# Substitutions in a minibinder against a Bacteroidota carboxypeptidase regulatory-like domain-containing protein

Target sequence (possibly a single domain of the protein): MKKVLFYSLLFFALISIAGCQKSIDSTGDLVINARDGVGASLVGTTVYLYDNQYDYDNFLYSETQITNNSGQVRFEYLTPGVYYFECDFENNYGEIVTISGSGAVFDGNETTVTIMP

Starting minibinder, 73 residues: SEEEKEIIIISILLSVIVLLLTGKIRLKKAEDIADFLHKKSSSPEATILYYIAKSLIDYKKEKRKEERKKNNQ

The two are predicted to dock like this:
């Protein structure tokens, strides 16, 4: 029992550490600016990231981030490819609007996309 | 041993469930880990935890689907 608990904790710790040692080889960053219909920043809004169109169509998001005071999120160390993303915001009429976009990530580059209604 | 293997699988599945509940694990990674461990396990305890993990993943997926559908309608 003691050895099994030790191995389980070690495995859990290794999973946790894997996110701390990231390879920047063959990866890029994706920055998303979320805006409302008049160009104001959407603050505190959850942005859902999808690694491909099938995941987007099947609602299997890979990661989420909450927009900062500038309406921005940053997804780092992404393998090159086309990513899909979306967020919801409540307009001045109380309606929830989903805004979405896509963007290509390239090796060693930062891609910036602005999404708005 | 088989007993030690099954206990390790159960522990990892419990960890995945906690990480899903706290939002600390990517859904695709959680599903891959759960599916892999399910293939390697035959114990009923691990099977129950596997279905709990899959249900949590399906719940998160269905929640996002309903939100997007509502907003696009």
């Amino acid at each position: 029992m003691k050895k099994v608990l030790f191995y389980s904790l070690l495995f859990f710790a290794l999973i946790s550490i894997a996110g701390c040692q990231k390879s920047i080889d063959s990866t890029g960053d994706l920055v998303i600016n979320a805006r409302d219909g008049v160009g104001a920043s959407l603050v505190g809004t959850t942005v859902y990231l999808y690694d491909n169109q099938y995941d987007y169509d099947n609602f299997l998001y890979s990661e989420t981030q909450i927009t900062n005071n500038s309406g921005q999120v940053r997804f780092e160390y992404l393998t090159p490819g086309v990513y899909y993303f979306e967020c919801d915001f409540e307009n001045n009429y109380g309606e929830i609007v989903t805004i979405s976009g896509s963007g290509a990530v390239f090796d060693g580059n930062e891609t910036t996309v602005t999404i708005m209604p | 041993s088989e007993e030690e293997k099954e206990i390790i699988i159960i522990s990892i599945l419990l960890s995945v469930i906690v990480l899903l509940l706290t939002g600390k694990i990517r859904l695709k990674k959680a599903e891959d880990i759960a599916d892999f461990l399910h293939k390697k396990s035959s114990s009923p305890e691990a099977t129950i935890l596997y279905y709990i993990a899959k249900s949590l993943i399906d719940y998160k997926k269905e929640k996002r689907k309903e939100e997007r559908k509502k907003n696009n309608q």

All structures and binding effects here are model predictions, and experiments might show otherwise.

## Round 1: p.Lys65Arg

Binder Lys65, in helix 3, packed against target Phe59. In a word, the predicted effect of p.Lys65Arg was neutral, and the starting sequence remained the working design. Arginine still lay against Phe59, probably because both side chains offer a long aliphatic stem. Elsewhere, binder Arg26 gained a hydrogen bond to target Ser62, and binder Lys28 lost its salt bridge with target Asp51.

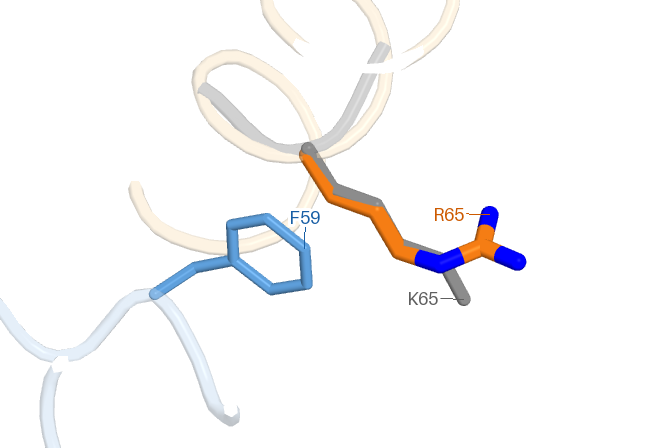
p.Lys65Arg beside target Phe59, with the old side chain in gray, the new one in orange and target residues in blue. The close-ups each come from a single predicted structure, whose polar contacts are dashed; the description keeps to bonds found in a majority of the models.

## Round 2: p.Arg68Leu

Binder Arg68, in helix 3, packed against target Tyr56 and Phe59, hydrogen-bonded to Tyr50 and the Tyr56 backbone, and formed a salt bridge with Glu86. The substitution greatly weakened predicted binding and was discarded. The variant could not be placed reliably on the target. Leucine can neither donate side-chain hydrogen bonds nor pair with a carboxylate, so it probably removed a polar anchor.

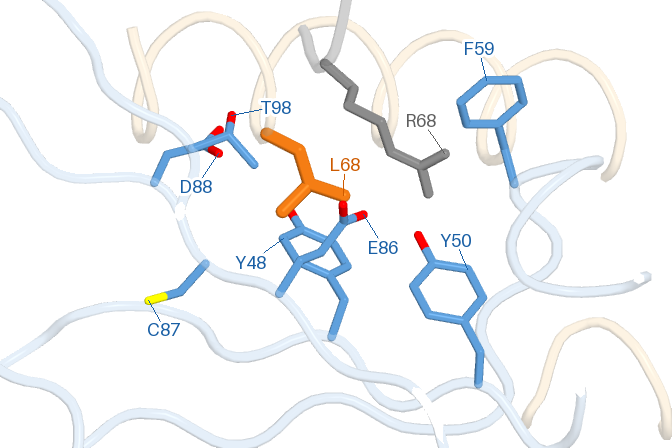
p.Arg68Leu overlaid on the earlier pose, with target Tyr48, Tyr50, Phe59 and Glu86.

## Round 3: p.Ser15Glu

Binder Ser15, in helix 1, rested against target Phe12. The predicted effect of p.Ser15Glu was that binding became neither stronger nor weaker, and serine was kept. Glutamate made no persistent target contact, while binder Arg26 came to pack against target Glu63 and sit near the like-charged Lys22. The serine's contact with Phe12 apparently contributed little.

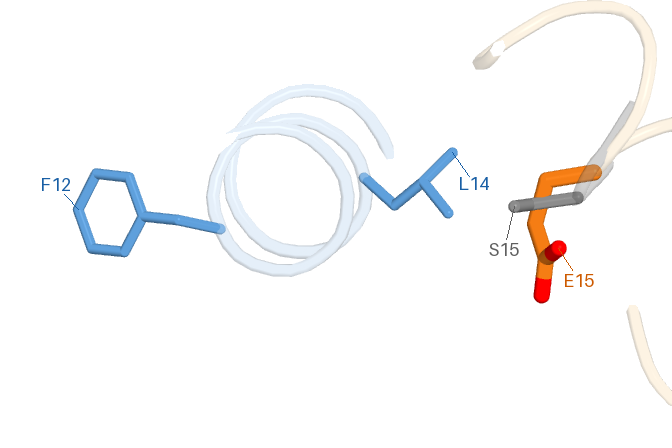
p.Ser15Glu with target Phe12 and Leu14.

## Round 4: p.Leu19Phe

Binder Leu19, further along helix 1, also packed against target Phe12. Modelling p.Leu19Phe suggested essentially unchanged binding, so the working design stood. Although aromatic rings can stack, the new ring found no steady partner, which suggested that this contact was peripheral.

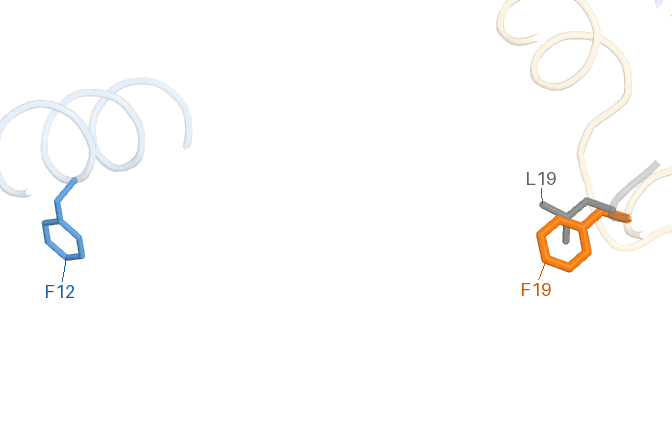
p.Leu19Phe with target Phe12.

## Round 5: p.Leu27Asp

Binder Leu27, in helix 2, lay against Leu60 and Tyr61 in a target loop. In the prediction, p.Leu27Asp seemed to hurt binding, and it was dropped. No dependable pose emerged. A short, charged side chain would be expected to cover this hydrophobic surface poorly and to be costly to strip of water.

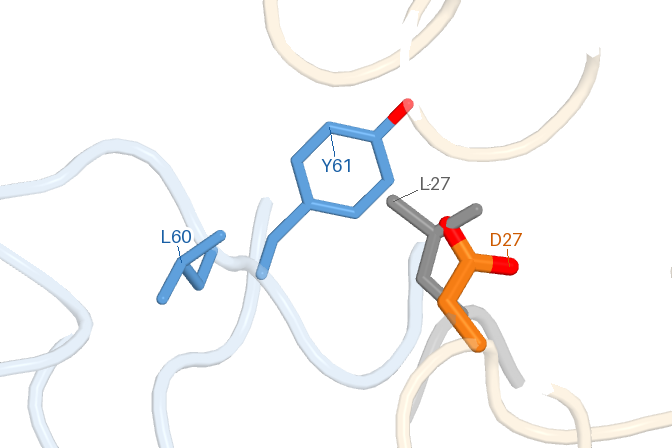
p.Leu27Asp with target Leu60 and Tyr61.

## Round 6: p.Ile8Leu

Binder Ile8, in helix 1, had no consistent contact with the target. Predicted binding stayed level with p.Ile8Leu, and isoleucine was retained. Leucine did not engage the target either, so this exchange of isomers probably altered little.

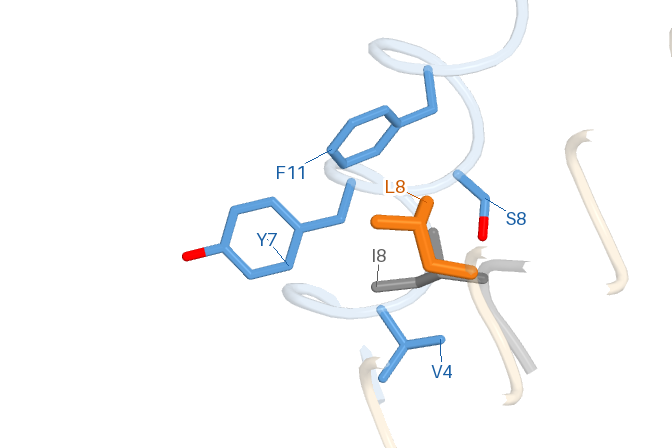
p.Ile8Leu with target Val4, Tyr7, Ser8 and Phe11.

## Round 7: p.Asn71Gly

Binder Asn71, at the end of helix 3, hydrogen-bonded to target Asp88 and Thr98 and packed along the strand residues Ile96, Val97 and Thr98. The one-word verdict on predicted binding was better, and the variant became the working design. Gly71 gave up the side-chain contacts and formed a backbone-to-backbone hydrogen bond with Thr98. Its small size and flexibility may have let the main chain approach the strand more closely.

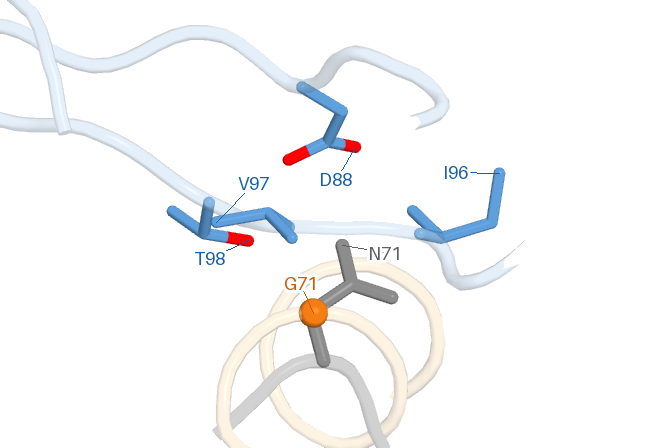
p.Asn71Gly with target Asp88, Ile96, Val97 and Thr98.

## Round 8: p.Leu19Ala

Binder Leu19 in helix 1 still packed against target Phe12. Shortening it to alanine had no clear effect on predicted binding, and the change was not adopted. Ala19 only grazed Phe12, and binder Ile7 lost contact with target Val4. With both a larger and a smaller residue tolerated, position 19 appeared to bear little load.

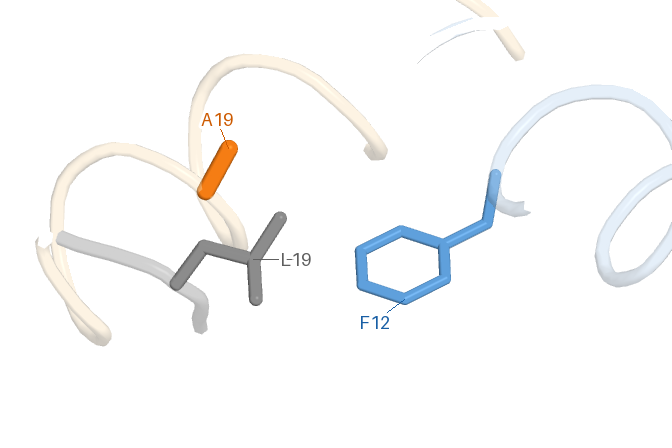
p.Leu19Ala with target Phe12.

## Round 9: p.Arg64Tyr

Binder Arg64, in helix 3, packed against target Tyr48, Phe59, Tyr61 and Glu86, and formed salt bridges with Glu86 and Asp88. The predicted effect of p.Arg64Tyr was that binding became much weaker, and the substitution was rejected. The model could not settle on a complex. The salt bridges were no longer possible, but shape may also have mattered, since a broad, rigid ring cannot bend among the target's aromatic residues as an arginine stem can.

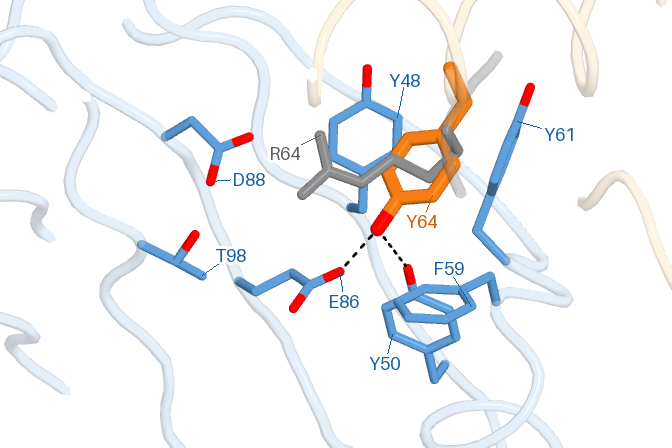
p.Arg64Tyr with target Tyr48, Phe59, Tyr61, Glu86 and Asp88.

## Round 10: p.Gly71Leu

Binder Gly71, ending helix 3, shared a main-chain hydrogen bond with target Thr98. Modelling p.Gly71Leu pointed to far poorer binding, so glycine stayed. The variant had no trustworthy pose. A branched side chain plausibly crowded the target strand and held the backbones apart.

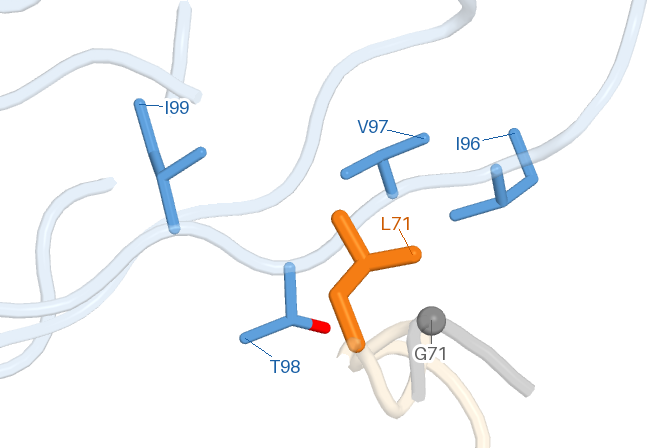
p.Gly71Leu overlaid on the earlier pose, with target Ile96, Val97, Thr98 and Ile99.

## Round 11: p.Lys70Met

Binder Lys70, in helix 3, only brushed target Ile96. The substitution seemed binding-neutral in the model and was not carried forward. Methionine touched Ile96 just as lightly, suggesting that a flexible chain of similar size could stand in for lysine in this design.

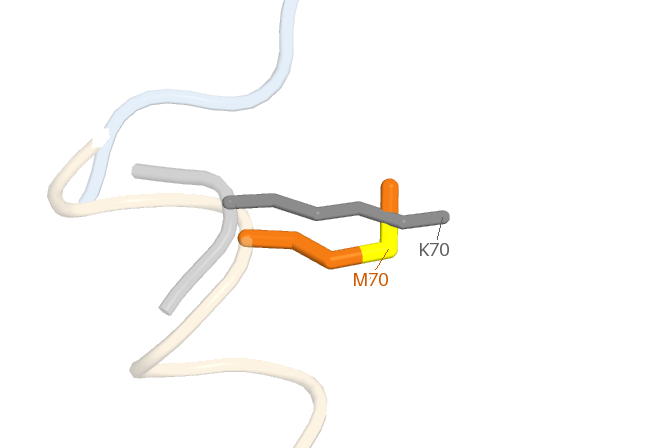
p.Lys70Met, with no target residue close enough to be drawn.

## Round 12: p.Leu27Lys

In the working design, binder Leu27 of helix 2 packed against target Tyr61. Predicted binding dropped with p.Leu27Lys, and leucine was retained. The pose shifted, with Lys27 lying against target Leu60 and its backbone hydrogen-bonding to that of Ser62. Binder Ile7 and Ile12 lost their packing against target Val4 and Phe11, respectively, and binder Lys28 lost its salt bridge with target Asp55. As residues of either charge fared worse here, a nonpolar side chain probably helped to seat the binder.

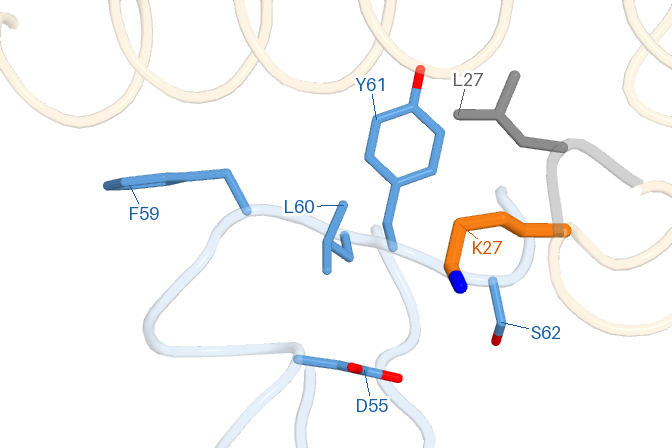
p.Leu27Lys with target Asp55, Leu60, Tyr61 and Ser62.

## Round 13: p.Gly71Arg

Binder Gly71 in helix 3 still met target Thr98 backbone to backbone. Summed up briefly, predicted binding with p.Gly71Arg was far worse, and the variant was discarded. No reliable complex was obtained, although target Asp88 offered a possible charge partner. Leucine and arginine differ in chemistry but are both larger than the original asparagine, which pointed to lack of room as the shared problem.

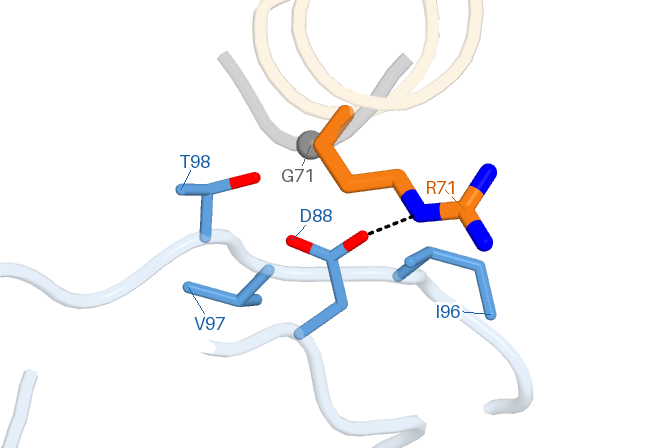
p.Gly71Arg with target Asp88, Ile96, Val97 and Thr98.

## Round 14: p.Arg26Ser

Binder Arg26, in the loop before helix 2, packed against target Ser62 and Glu63 and formed a salt bridge with Glu63. The substitution improved predicted binding and joined Gly71 in the working design. Ser26 rested against target Ser62 and hydrogen-bonded to its backbone. A short hydrogen bond to the main chain may have fixed the loop better than a flexible salt bridge.

Other contacts moved too and may have contributed. Binder Ile7 exchanged target Val4 for Lys3 and Tyr7, binder Ser11 gained a hydrogen bond to the backbone of target Val4, and binder Arg64 lost contact with target Tyr61.

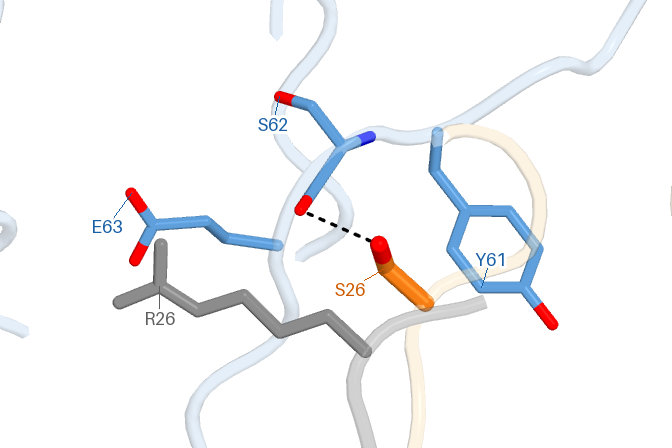
p.Arg26Ser with target Tyr61, Ser62 and Glu63.

## Round 15: p.Arg64Leu

Binder Arg64 in helix 3 now packed against target Tyr48, Phe59 and Glu86, with salt bridges to Glu86 and Asp88. The predicted effect of p.Arg64Leu was that binding became stronger, and the substitution was added to the working design. Leu64 kept the packing and also reached target Tyr61, while binder Leu27 regained contact with target Leu60. The salt bridges thus appeared dispensable. A compact hydrophobic residue probably fitted this aromatic pocket well, and tyrosine's earlier result may have reflected its shape more than the lost charge.

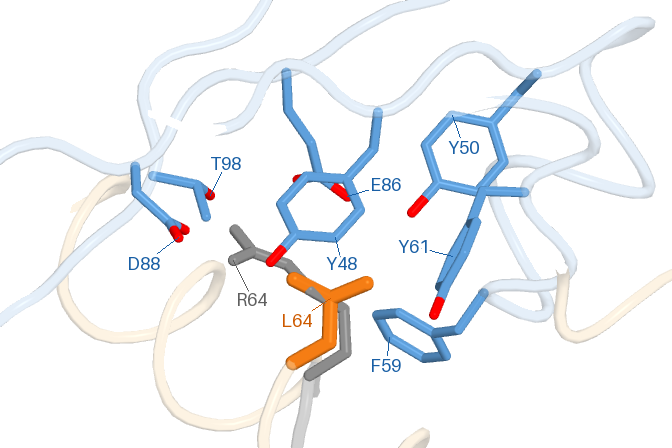
p.Arg64Leu with target Tyr48, Phe59, Tyr61, Glu86 and Asp88.

## Round 16: p.Lys61Gln

Binder Lys61, in helix 3, lay across target Phe59 and Leu60. Modelling indicated about the same binding with p.Lys61Gln, so lysine was kept. Glutamine traded that packing for a hydrogen bond to the backbone of target Asn58, which may have compensated. Binder Glu4 lost its hydrogen bond to target Tyr7, and binder Ile7 its packing against target Lys3 and Tyr7, with little apparent cost.

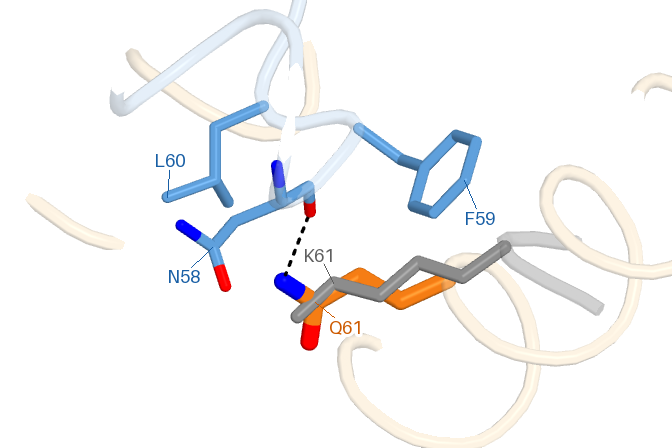
p.Lys61Gln with target Asn58, Phe59 and Leu60.

## Round 17: p.Lys65Arg

Binder Lys65 in helix 3 still packed against target Phe59, now in a design carrying Ser26, Leu64 and Gly71. Here p.Lys65Arg seemed to hurt predicted binding severely, and it was rejected. The variant could not be positioned with confidence. The contacts did not explain why a change tolerated in round 1 now fared so badly, although the altered background may have mattered.

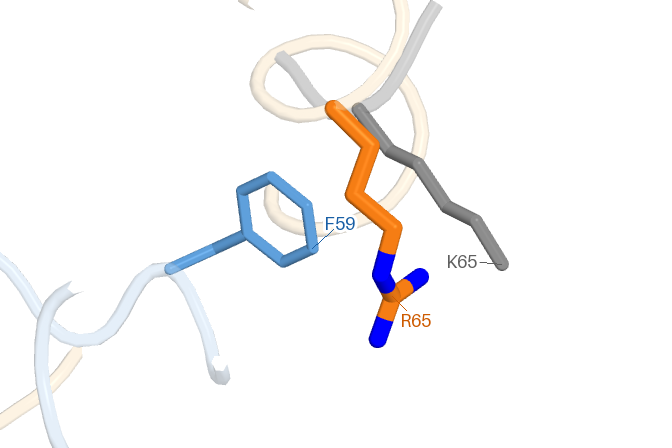
p.Lys65Arg overlaid on the earlier pose, with target Phe59.

## Round 18: p.Leu64Asp

Binder Leu64, in helix 3, sat among target Tyr48, Phe59, Tyr61 and Glu86. Predicted binding fell sharply with p.Leu64Asp, and leucine remained. No credible pose was found. Aspartate would supply little nonpolar surface to the aromatic rings and would put a negative charge near target Glu86 and Asp88.

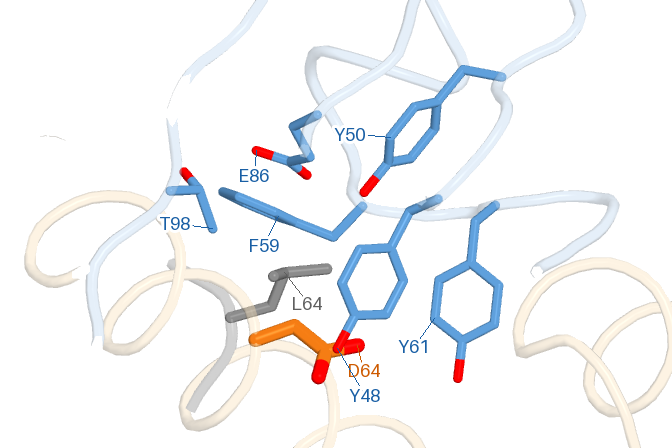
p.Leu64Asp overlaid on the earlier pose, with target Tyr48, Phe59, Tyr61 and Glu86.

## Round 19: p.Lys70Trp

Binder Lys70, in helix 3, by now formed a salt bridge with target Glu95 and packed against Val97. In a word, predicted binding with p.Lys70Trp was worse, and the working design was unchanged. Tryptophan lost the salt bridge and only skimmed target Ile96 and Val97. Helix 1 also changed partners: binder Ile7 moved from target Lys3 and Tyr7 to Val4, while binder Ser11 gained a hydrogen bond to target Ser8 and binder Glu4 lost its bond to target Tyr7. Since methionine had been tolerated before the salt bridge appeared, either the lost charge or the ring's bulk could have been responsible.

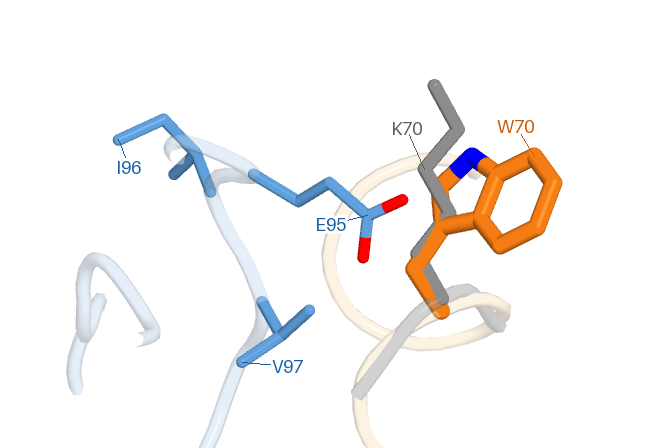
p.Lys70Trp with target Glu95, Ile96 and Val97.

## Final design: p.Arg26Ser/p.Arg64Leu/p.Asn71Gly

The best design came from round 15. It was predicted to bind far better than the starting sequence, and its interface was modelled with confidence.

Final sequence: SEEEKEIIIISILLSVIVLLLTGKISLKKAEDIADFLHKKSSSPEATILYYIAKSLIDYKKEKLKEERKKGNQ

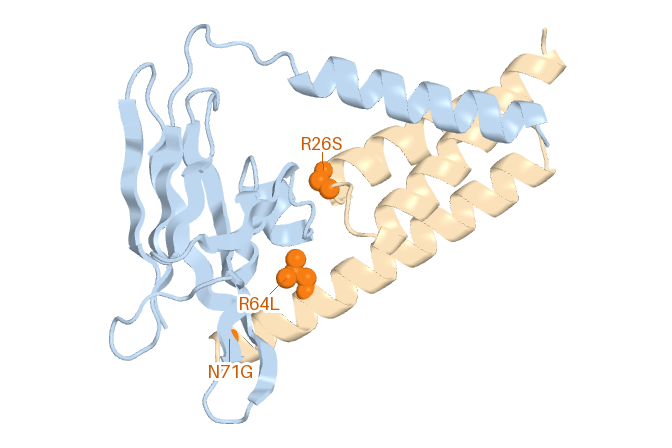
The final complex, with the target in pale blue, the binder in pale orange and side chains that differ from the start as orange spheres.

## What the target wants from a binder

The predictions favored an interface carried mainly by binder helix 3. Position 68 was best left as arginine, reaching target Tyr50, Tyr56 and Glu86. Position 64 favored a compact hydrophobe, leucine, among target Tyr48, Phe59 and Tyr61, and position 71 favored glycine beside the strand bearing target Thr98. Lysine was the safer choice at 65, against target Phe59, and at 70, near target Glu95.

At the start of helix 2, the predictions favored leucine at 27 against target Leu60 and Tyr61, preceded by a small hydrogen-bonding residue, serine, at 26 against the backbone of target Ser62. Binder positions 8, 15, 19 and 61 tolerated the substitutions tried and appeared less decisive.

The changes to avoid, according to the predictions, were leucine at 68, tyrosine or aspartate at 64, a large side chain at 71, a charged residue at 27, tryptophan at 70 and, in the final background, arginine at 65.